# Refining a helical minibinder against a RidA enamine deaminase

How can a binder grip a surface made largely of small side chains? At this site, a helix and a nearby loop offer threonines, prolines, a serine and an alanine, alongside a tryptophan and some acidic residues. A partner must fit these modest features while satisfying the polar groups it covers.

The target was the enamine deaminase RidA from *Amycolatopsis australiensis*, a YjgF/YER057c/UK114 family protein that clears reactive enamine intermediates. All structures and effects on binding described here were computed, not measured.

Target sequence: MVTIERQNPPGLHTPPGYHHVTTTTARRTVYLAGQCPLSPAGEVVAGGLARQVAQVASNTAAALAAAGATPADVVRTVIYVVTTERETLSEVWAQLTTSEIAEAFTSASTLLGVAQLGYPGQLVELEVTAALD

Starting 86-residue minibinder: SSELEKELKKKVAEVVGDPEKFEKLLREVVKEYPKEAKKLLRKMLMMAYEALKHKKASGELTQEEVEELQKKARQIVRKLVKEVDQ

Modelled complex:
């Protein structure tokens, strides 16, 4: 019947679009490698944070499609942003939740500021888990 | 600016419960601030989330109503961001 369920229990606050609890009975778990803002040529894209977020969203959509999944199949996200500013985290959240993979962020989601990420110049990385039957 | 953001927060809070009025406000902002349009649209989505949280806390809206309005706000902002990109 329902293979993915998203809940905001009454005793917890109303989140800005994600759900506190995502559960699944799906038989397959899809783990994506951390999605980075690299072009197909392997370069971290130019143009700053907003451009990198767009590239990560595109790369995530492609990786999900390769596994036969859609953003609606996502059960867990972790978003890493190189920043010390809460406002930058809000901007990334707003961009991702209005991107081509927006539905992924209705799942259980974590948003973090971090000191560094793995590729030189990299400002954002997205960790995604999906569930498929 | 900070003054524009304060004004937009007030306007968003007034219309967030009505998706048609919310979309009209966003389109006015896009027309008036075309160079900043995508950034402002995304900020106004975050303002919408904050306003809806307060309306839930006050009892004006149920959790289900807030979640539905959040979904509509995301869909509207996504649509307008795409239009700005064209």
């Amino acid at each position: 019947m329902v293979t993915i369920e998203r809940q905001n229990p009454p005793g917890l606050h109303t989140p800005p679009g994600y759900h506190h609890v995502t559960t699944t009975t799906a038989r397959r778990t899809v783990y994506l490698a951390g999605q980075c803002p690299l072009s197909p040529a392997g370069e971290v894209v130019a143009g700053g944070l907003a451009r990198q977020v767009a590239q990560v969203a595109s790369n995530t959509a492609a990786a999900l499609a390769a596994a036969g999944a859609t953003p609606a199949d996502v059960v867990r996200t972790v978003i890493y942003v190189v920043t010390t500013e809460r406002e930058t985290l809000s901007e990334v959240w707003a961009q991702l939740t209005t991107s081509e993979i927006a539905e992924a962020f209705t799942s259980a989601s974590t948003l973090l500021g971090v000191a560094q990420l793995g590729y030189p110049g990299q400002l954002v990385e997205l960790e995604v888990t999906a569930a498929l039957d | 600016s900070s003054e524009l953001e304060k004004e937009l927060k007030k306007k968003v809070a007034e219309v967030v419960g009505d998706p048609e009025k919310f979309e009209k406000l966003l389109r006015e902002v896009v027309k008036e601030y075309p160079k900043e349009a995508k950034k402002l649209l995304r900020k106004m989505l975050m303002m919408a989330y904050e306003a809806l949280k307060h309306k839930k806390a006050s009892g004006e809206l149920t959790q289900e109503e807030v979640e539905e309005l959040q979904k509509k706000a995301r869909q509207i902002v996504r649509k307008l961001v795409k239009e700005v990109d064209q």

The starting design met the target mainly through its third and fourth helices. A script chose the changes, and each variant was built on and compared with the best design so far, the incumbent. Residues belong to the binder unless marked as the target's.

## 1. Met46Ala

Met46Ala made the modelled interaction stronger and was carried forward. In helix 3, methionine had rested against target Trp93 and Ala94, whereas alanine touched target Ser90. Lys43 gained a salt bridge to target Glu91, and Leu45 replaced Arg42 against target Ala94. Removing bulk probably let the helix settle more favorably.

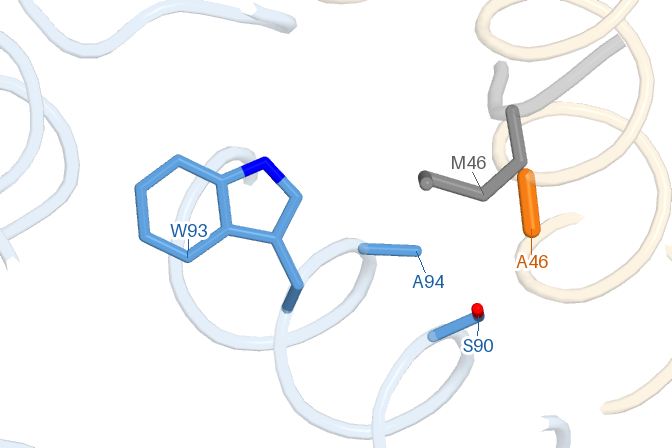
Met46Ala, with the old side chain in gray, the new one in orange, and target Ser90, Trp93 and Ala94 in blue. Only one of the repeated predictions is pictured each time, with dashes for its possible hydrogen bonds; the text follows the consensus of the predictions, so the two can differ.

## 2. Leu45Lys/Gln63Ile/Arg78Lys

Leu45Lys/Gln63Ile/Arg78Lys was expected to reduce affinity greatly. Leu45 had touched target Ala94, Gln63 had hydrogen-bonded to the backbone of target Asn8, and Arg78 had leaned on target Thr98. The variant could not be placed reliably. A charge at a nonpolar contact and a lost amide are both plausible costs, but neither was isolated.

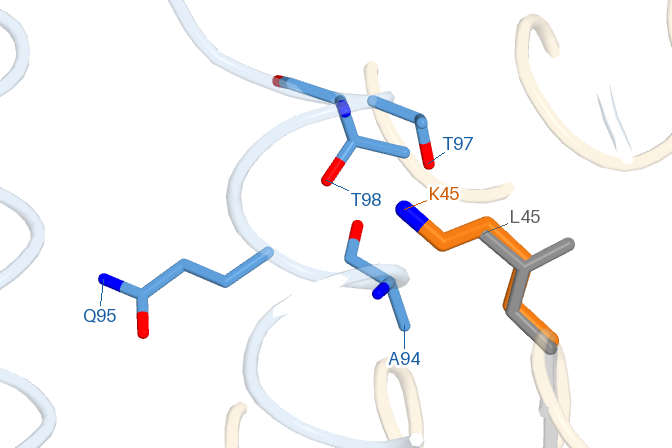
Leu45Lys, overlaid on the incumbent's pose, near target Ala94, Gln95, Thr97 and Thr98.

## 3. Tyr49Arg/Arg74Lys

With Tyr49Arg/Arg74Lys, the modelled interaction became much weaker. Tyr49 had bridged target Pro16 and Trp93 while hydrogen-bonding to target Thr97, and Arg74 had lain along target Thr97 and Thr98. No dependable arrangement emerged, perhaps because a flexible, charged arginine poorly replaces a ring between proline and tryptophan.

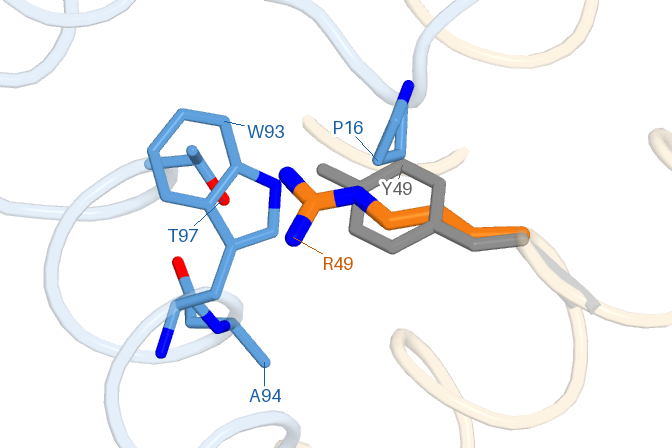
Tyr49Arg, superimposed on the incumbent's pose, with target Pro16, Trp93, Ala94 and Thr97.

## 4. Glu36Gln/Lys56His

Glu36Gln/Lys56His was expected to enhance affinity, and both changes entered the incumbent. Lys56 in helix 3 had only grazed target Thr14, whereas histidine formed a hydrogen bond with it. Loop position 36 made no lasting contact in either form. Pairing a ring nitrogen with threonine is the likelier explanation, although the changes were not separated.

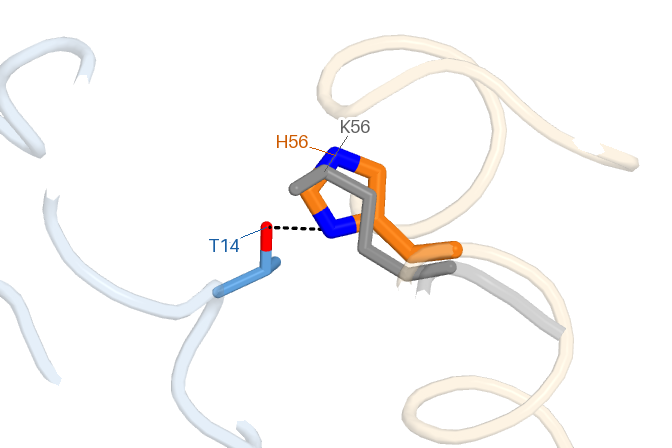
Lys56His beside target Thr14.

## 5. Arg42Met/Leu45Val/Tyr49Phe

Arg42Met/Leu45Val/Tyr49Phe sharply weakened the modelled interaction. Along helix 3, Arg42 had met target Gln95, Leu45 had met target Ala94, and Tyr49 had bonded to target Thr97. The variant lost a charge, some reach and a hydroxyl at once, and its placement was too uncertain to show which mattered.

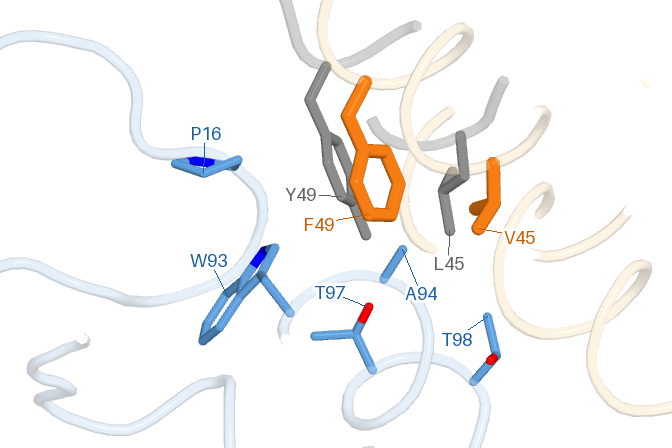
Tyr49Phe and Leu45Val with target Pro16, Trp93, Ala94, Thr97 and Thr98.

## 6. Gln70His

A large drop in predicted affinity followed Gln70His. In helix 4, glutamine had hydrogen-bonded to the backbone of target Pro15 and touched target Pro16. Histidine kept only the Pro16 contact, and Arg74 lost its contact with target Thr98. The more rigid ring apparently could not put a donor where the glutamine amide had reached.

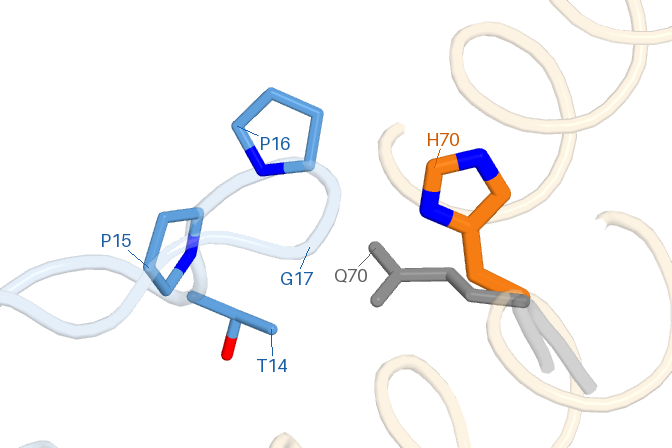
Gln70His next to target Thr14, Pro15, Pro16 and Gly17.

## 7. Tyr49Phe

Tyr49Phe alone made the modelled interaction far weaker. Phenylalanine retained the ring that had met target Pro16 and Trp93 but lacked the hydroxyl that bonded to target Thr97, and no reliable complex was predicted. That bond therefore seems central, and its loss could also account for variant 5.

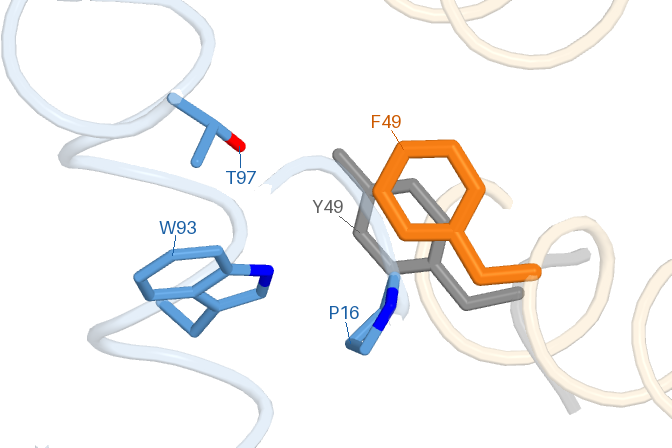
Tyr49Phe among target Pro16, Trp93 and Thr97.

## 8. Leu45Phe/Gln63Asn

Leu45Phe/Gln63Asn was expected to reduce affinity substantially. Leu45 had sat against target Ala94, while Gln63 had reached target Asn8 and Thr14. Phenylalanine may have crowded the first contact, or asparagine may have fallen short of the others. The predicted geometry was too doubtful to decide.

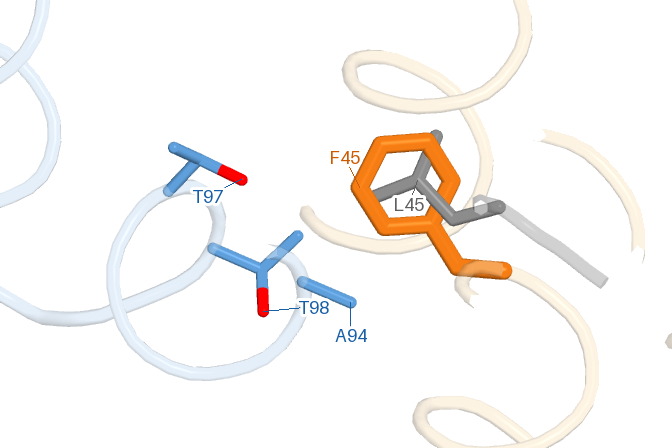
Leu45Phe near target Ala94, Thr97 and Thr98.

## 9. Arg42Tyr/Arg78Tyr

The modelled interaction was much weaker with Arg42Tyr/Arg78Tyr. Arg42 had contacted target Gln95, and Arg78 had touched target Thr98 and bonded to the backbone of target Ser99. Two flexible cations became neutral rings, but without a trustworthy pose the contacts could not explain the loss.

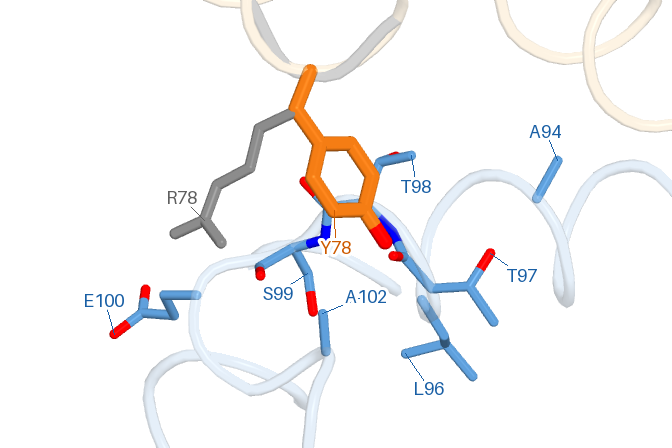
Arg78Tyr, overlaid on the incumbent's pose, with target residues including Thr98, Ser99 and Glu100.

## 10. His56Ser/Gln70Ile

His56Ser/Gln70Ile lowered predicted affinity. Serine preserved the hydrogen bond to target Thr14, while isoleucine touched target Pro16 but could not bond to the backbone of target Pro15. Arg74 traded its contact with target Thr98 for a backbone bond to target Pro16. Losing the glutamine amide was probably the main cost.

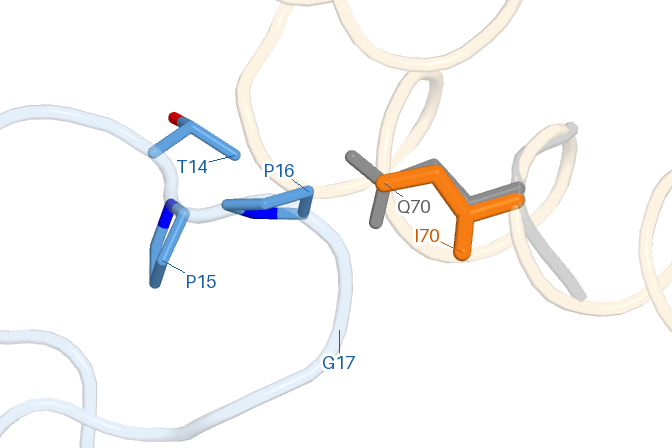
Gln70Ile alongside target Thr14, Pro15, Pro16 and Gly17.

## 11. Glu5Met/Ala46Gly/Val66Phe

Glu5Met/Ala46Gly/Val66Phe greatly weakened the modelled interaction. Methionine removed a like charge near target Glu87, glycine gave up the contact with target Ser90, and phenylalanine touched target Thr14 as valine had. Tyr49 lost target Trp93 and Thr97, and His56 lost its bond to target Thr14. These losses suggest a shifted helix 3, which new contacts from Arg42 and Gln63 did not offset.

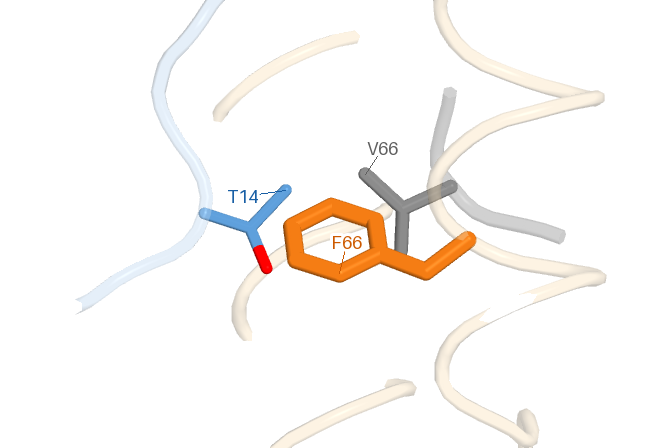
Val66Phe beside target Thr14.

## 12. Glu14Lys/Glu50Asp/Gln70Asn

Affinity was expected to fall with Glu14Lys/Glu50Asp/Gln70Asn. Binder positions 14 and 50 had no persistent target contact before or after. Asn70 merely brushed target Pro15 and Pro16, without the backbone hydrogen bond. An amide one carbon shorter seemed unable to span the gap.

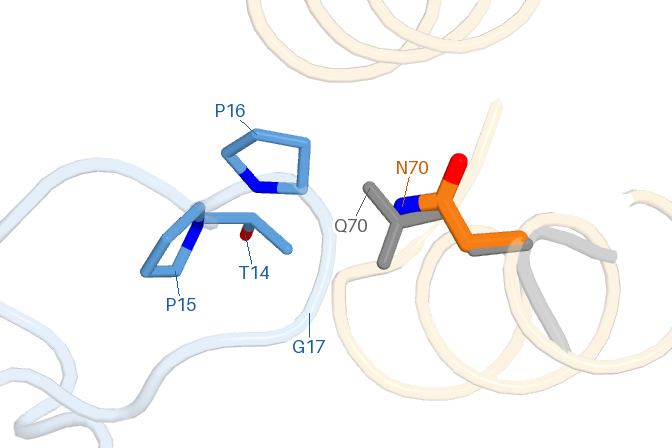
Gln70Asn facing target Thr14, Pro15, Pro16 and Gly17.

## 13. Arg42Tyr

By itself, Arg42Tyr left the modelled interaction far weaker. Arginine had rested on target Gln95, but the binder now adopted a different pose, with tyrosine against target Thr70, Pro71 and Ala72. In this sequence background, the change apparently made the original arrangement less favorable.

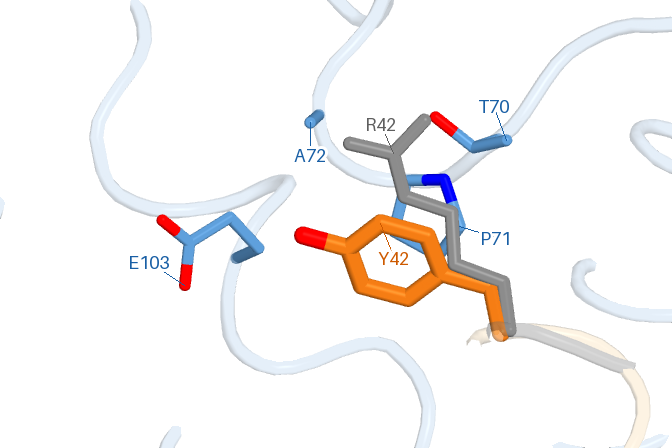
Arg42Tyr, with the old binder laid onto the new pose, near target Thr70, Pro71, Ala72 and Glu103.

## 14. Glu5Leu/Arg42Lys/Ala46Asp

Glu5Leu/Arg42Lys/Ala46Asp was expected to reduce affinity severely. Glu5 had been near target Glu87, Arg42 on target Gln95, and Ala46 on target Ser90. No credible pose remained. Aspartate may have brought charge into a tight space near target Glu91, though the other changes could have contributed.

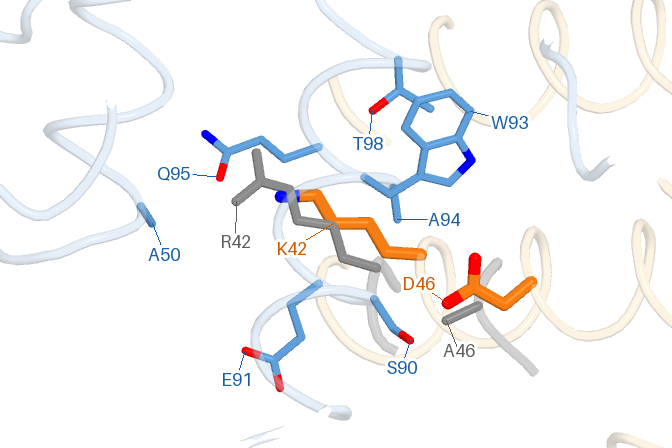
Arg42Lys and Ala46Asp with target residues including Ser90, Glu91, Trp93 and Gln95.

## 15. Glu5Lys/Glu67Val/Arg74Lys

A much weaker modelled interaction resulted from Glu5Lys/Glu67Val/Arg74Lys. Glu67 had hydrogen-bonded to target Asn8, which a valine side chain cannot do, and Arg74 had covered target Thr97 and Thr98. Any attraction between Lys5 and target Glu87 evidently did not compensate. With the placement uncertain, the cause stayed unresolved.

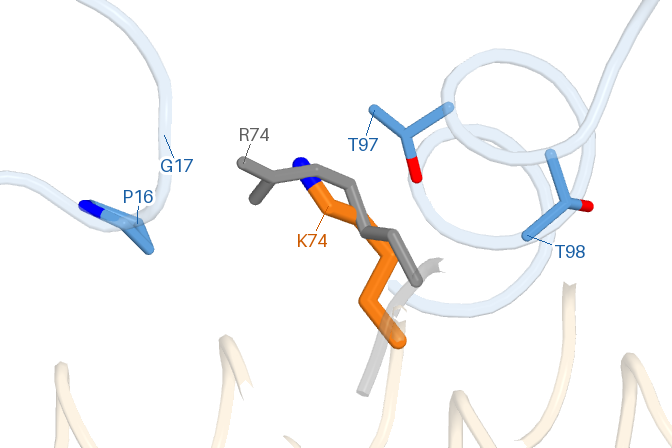
Arg74Lys near target Pro16, Gly17, Thr97 and Thr98.

## 16. Lys43His

Lys43His weakened the modelled interaction. Lysine had formed a salt bridge with target Glu91, whereas histidine touched and hydrogen-bonded to target Glu87. A shorter, mostly neutral side chain probably complements this acidic patch less well than a full positive charge.

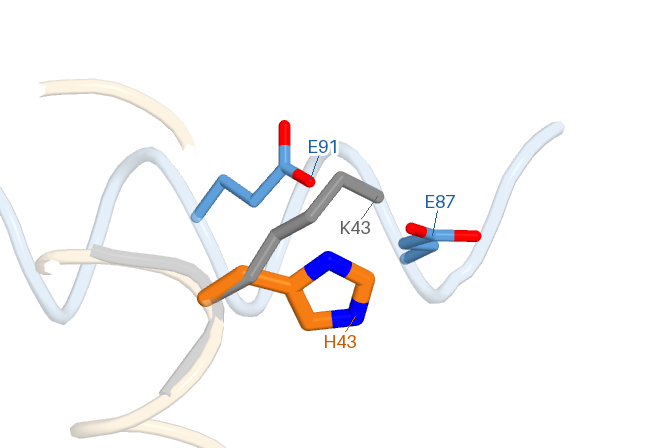
Lys43His with target Glu87 and Glu91.

## 17. Glu20Lys/Arg42Tyr/Lys53Ala

Glu20Lys/Arg42Tyr/Lys53Ala was expected to enhance affinity and became the incumbent. Tyr42 kept arginine's contact with target Gln95 and added target Ala94, whose methyl group suits an aromatic face. Positions 20 and 53 made no stable target contact in either design. Because Arg42Tyr alone had fared badly, one or both companions evidently mattered, but the contacts did not show how.

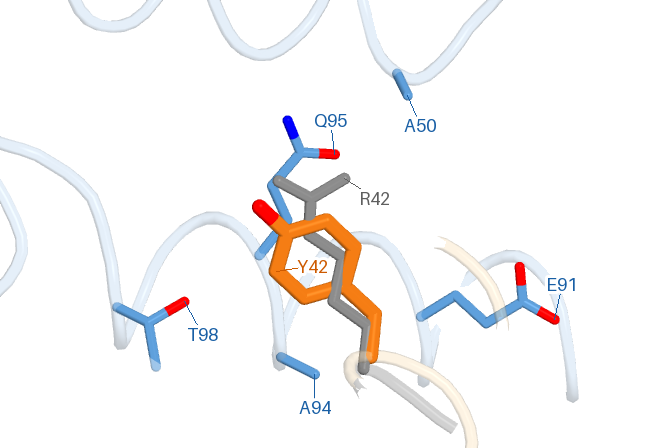
Arg42Tyr with target residues including Glu91, Ala94 and Gln95.

## 18. Lys39Asn/Gln70Phe

Predicted affinity declined with Lys39Asn/Gln70Phe. Lys39 had formed a salt bridge to target Glu91, while asparagine only skimmed target Ala50. Phe70 spread across target Thr14, Pro15 and Pro16 but lost the backbone bond. Ala46 and Glu67 gained contacts, and Tyr42 left target Ala94. The added packing apparently did not repay the lost polar interactions.

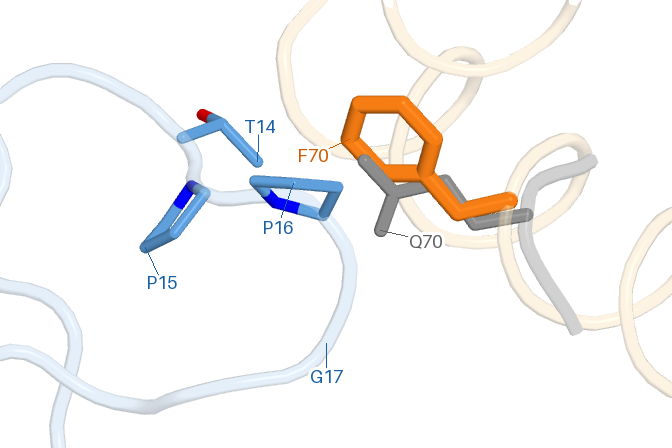
Gln70Phe beside target Thr14, Pro15, Pro16 and Gly17.

## The resulting design

Variant 17 was the best overall, carrying Glu20Lys/Glu36Gln/Arg42Tyr/Met46Ala/Lys53Ala/Lys56His. Its modelled interaction was much stronger than that of the start, and its interface was predicted with confidence.

Final sequence: SSELEKELKKKVAEVVGDPKKFEKLLREVVKEYPKQAKKLLYKMLAMAYEALAHKHASGELTQEEVEELQKKARQIVRKLVKEVDQ

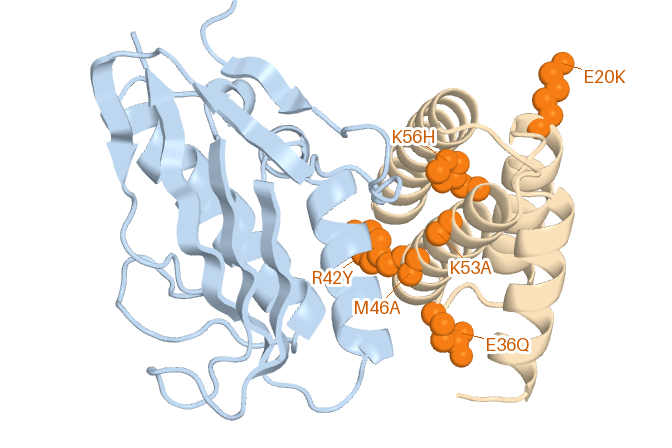
The final complex, with the target in pale blue, the binder in pale orange, and side chains that differ from the start as orange spheres.

## What this target wants from a binder

The predictions favor precisely placed hydrogen bonds within close packing. Position 49 calls for tyrosine, with its ring on target Pro16 and Trp93 and its hydroxyl on target Thr97. Position 70 calls for glutamine, the only residue tried there that bonded to the backbone of target Pro15.

Along helix 3, they favor a small alanine at 46, lysines at 39 and 43 facing target Glu91, and a hydrogen-bonding residue such as histidine at 56 for target Thr14. Tyrosine at 42 was favored only alongside Glu20Lys/Lys53Ala. The remaining packing came from Leu45 on target Ala94, Gln63 and Val66 on target Thr14, and Arg74 and Val77 on target Thr98.

The predictions argue against removing the Tyr49 hydroxyl, replacing Gln70, or giving up positive charge near target Glu91. Replacing Leu45 or Arg74, or putting glycine or aspartate at 46, also looks risky, although those changes were only tried in combination with others.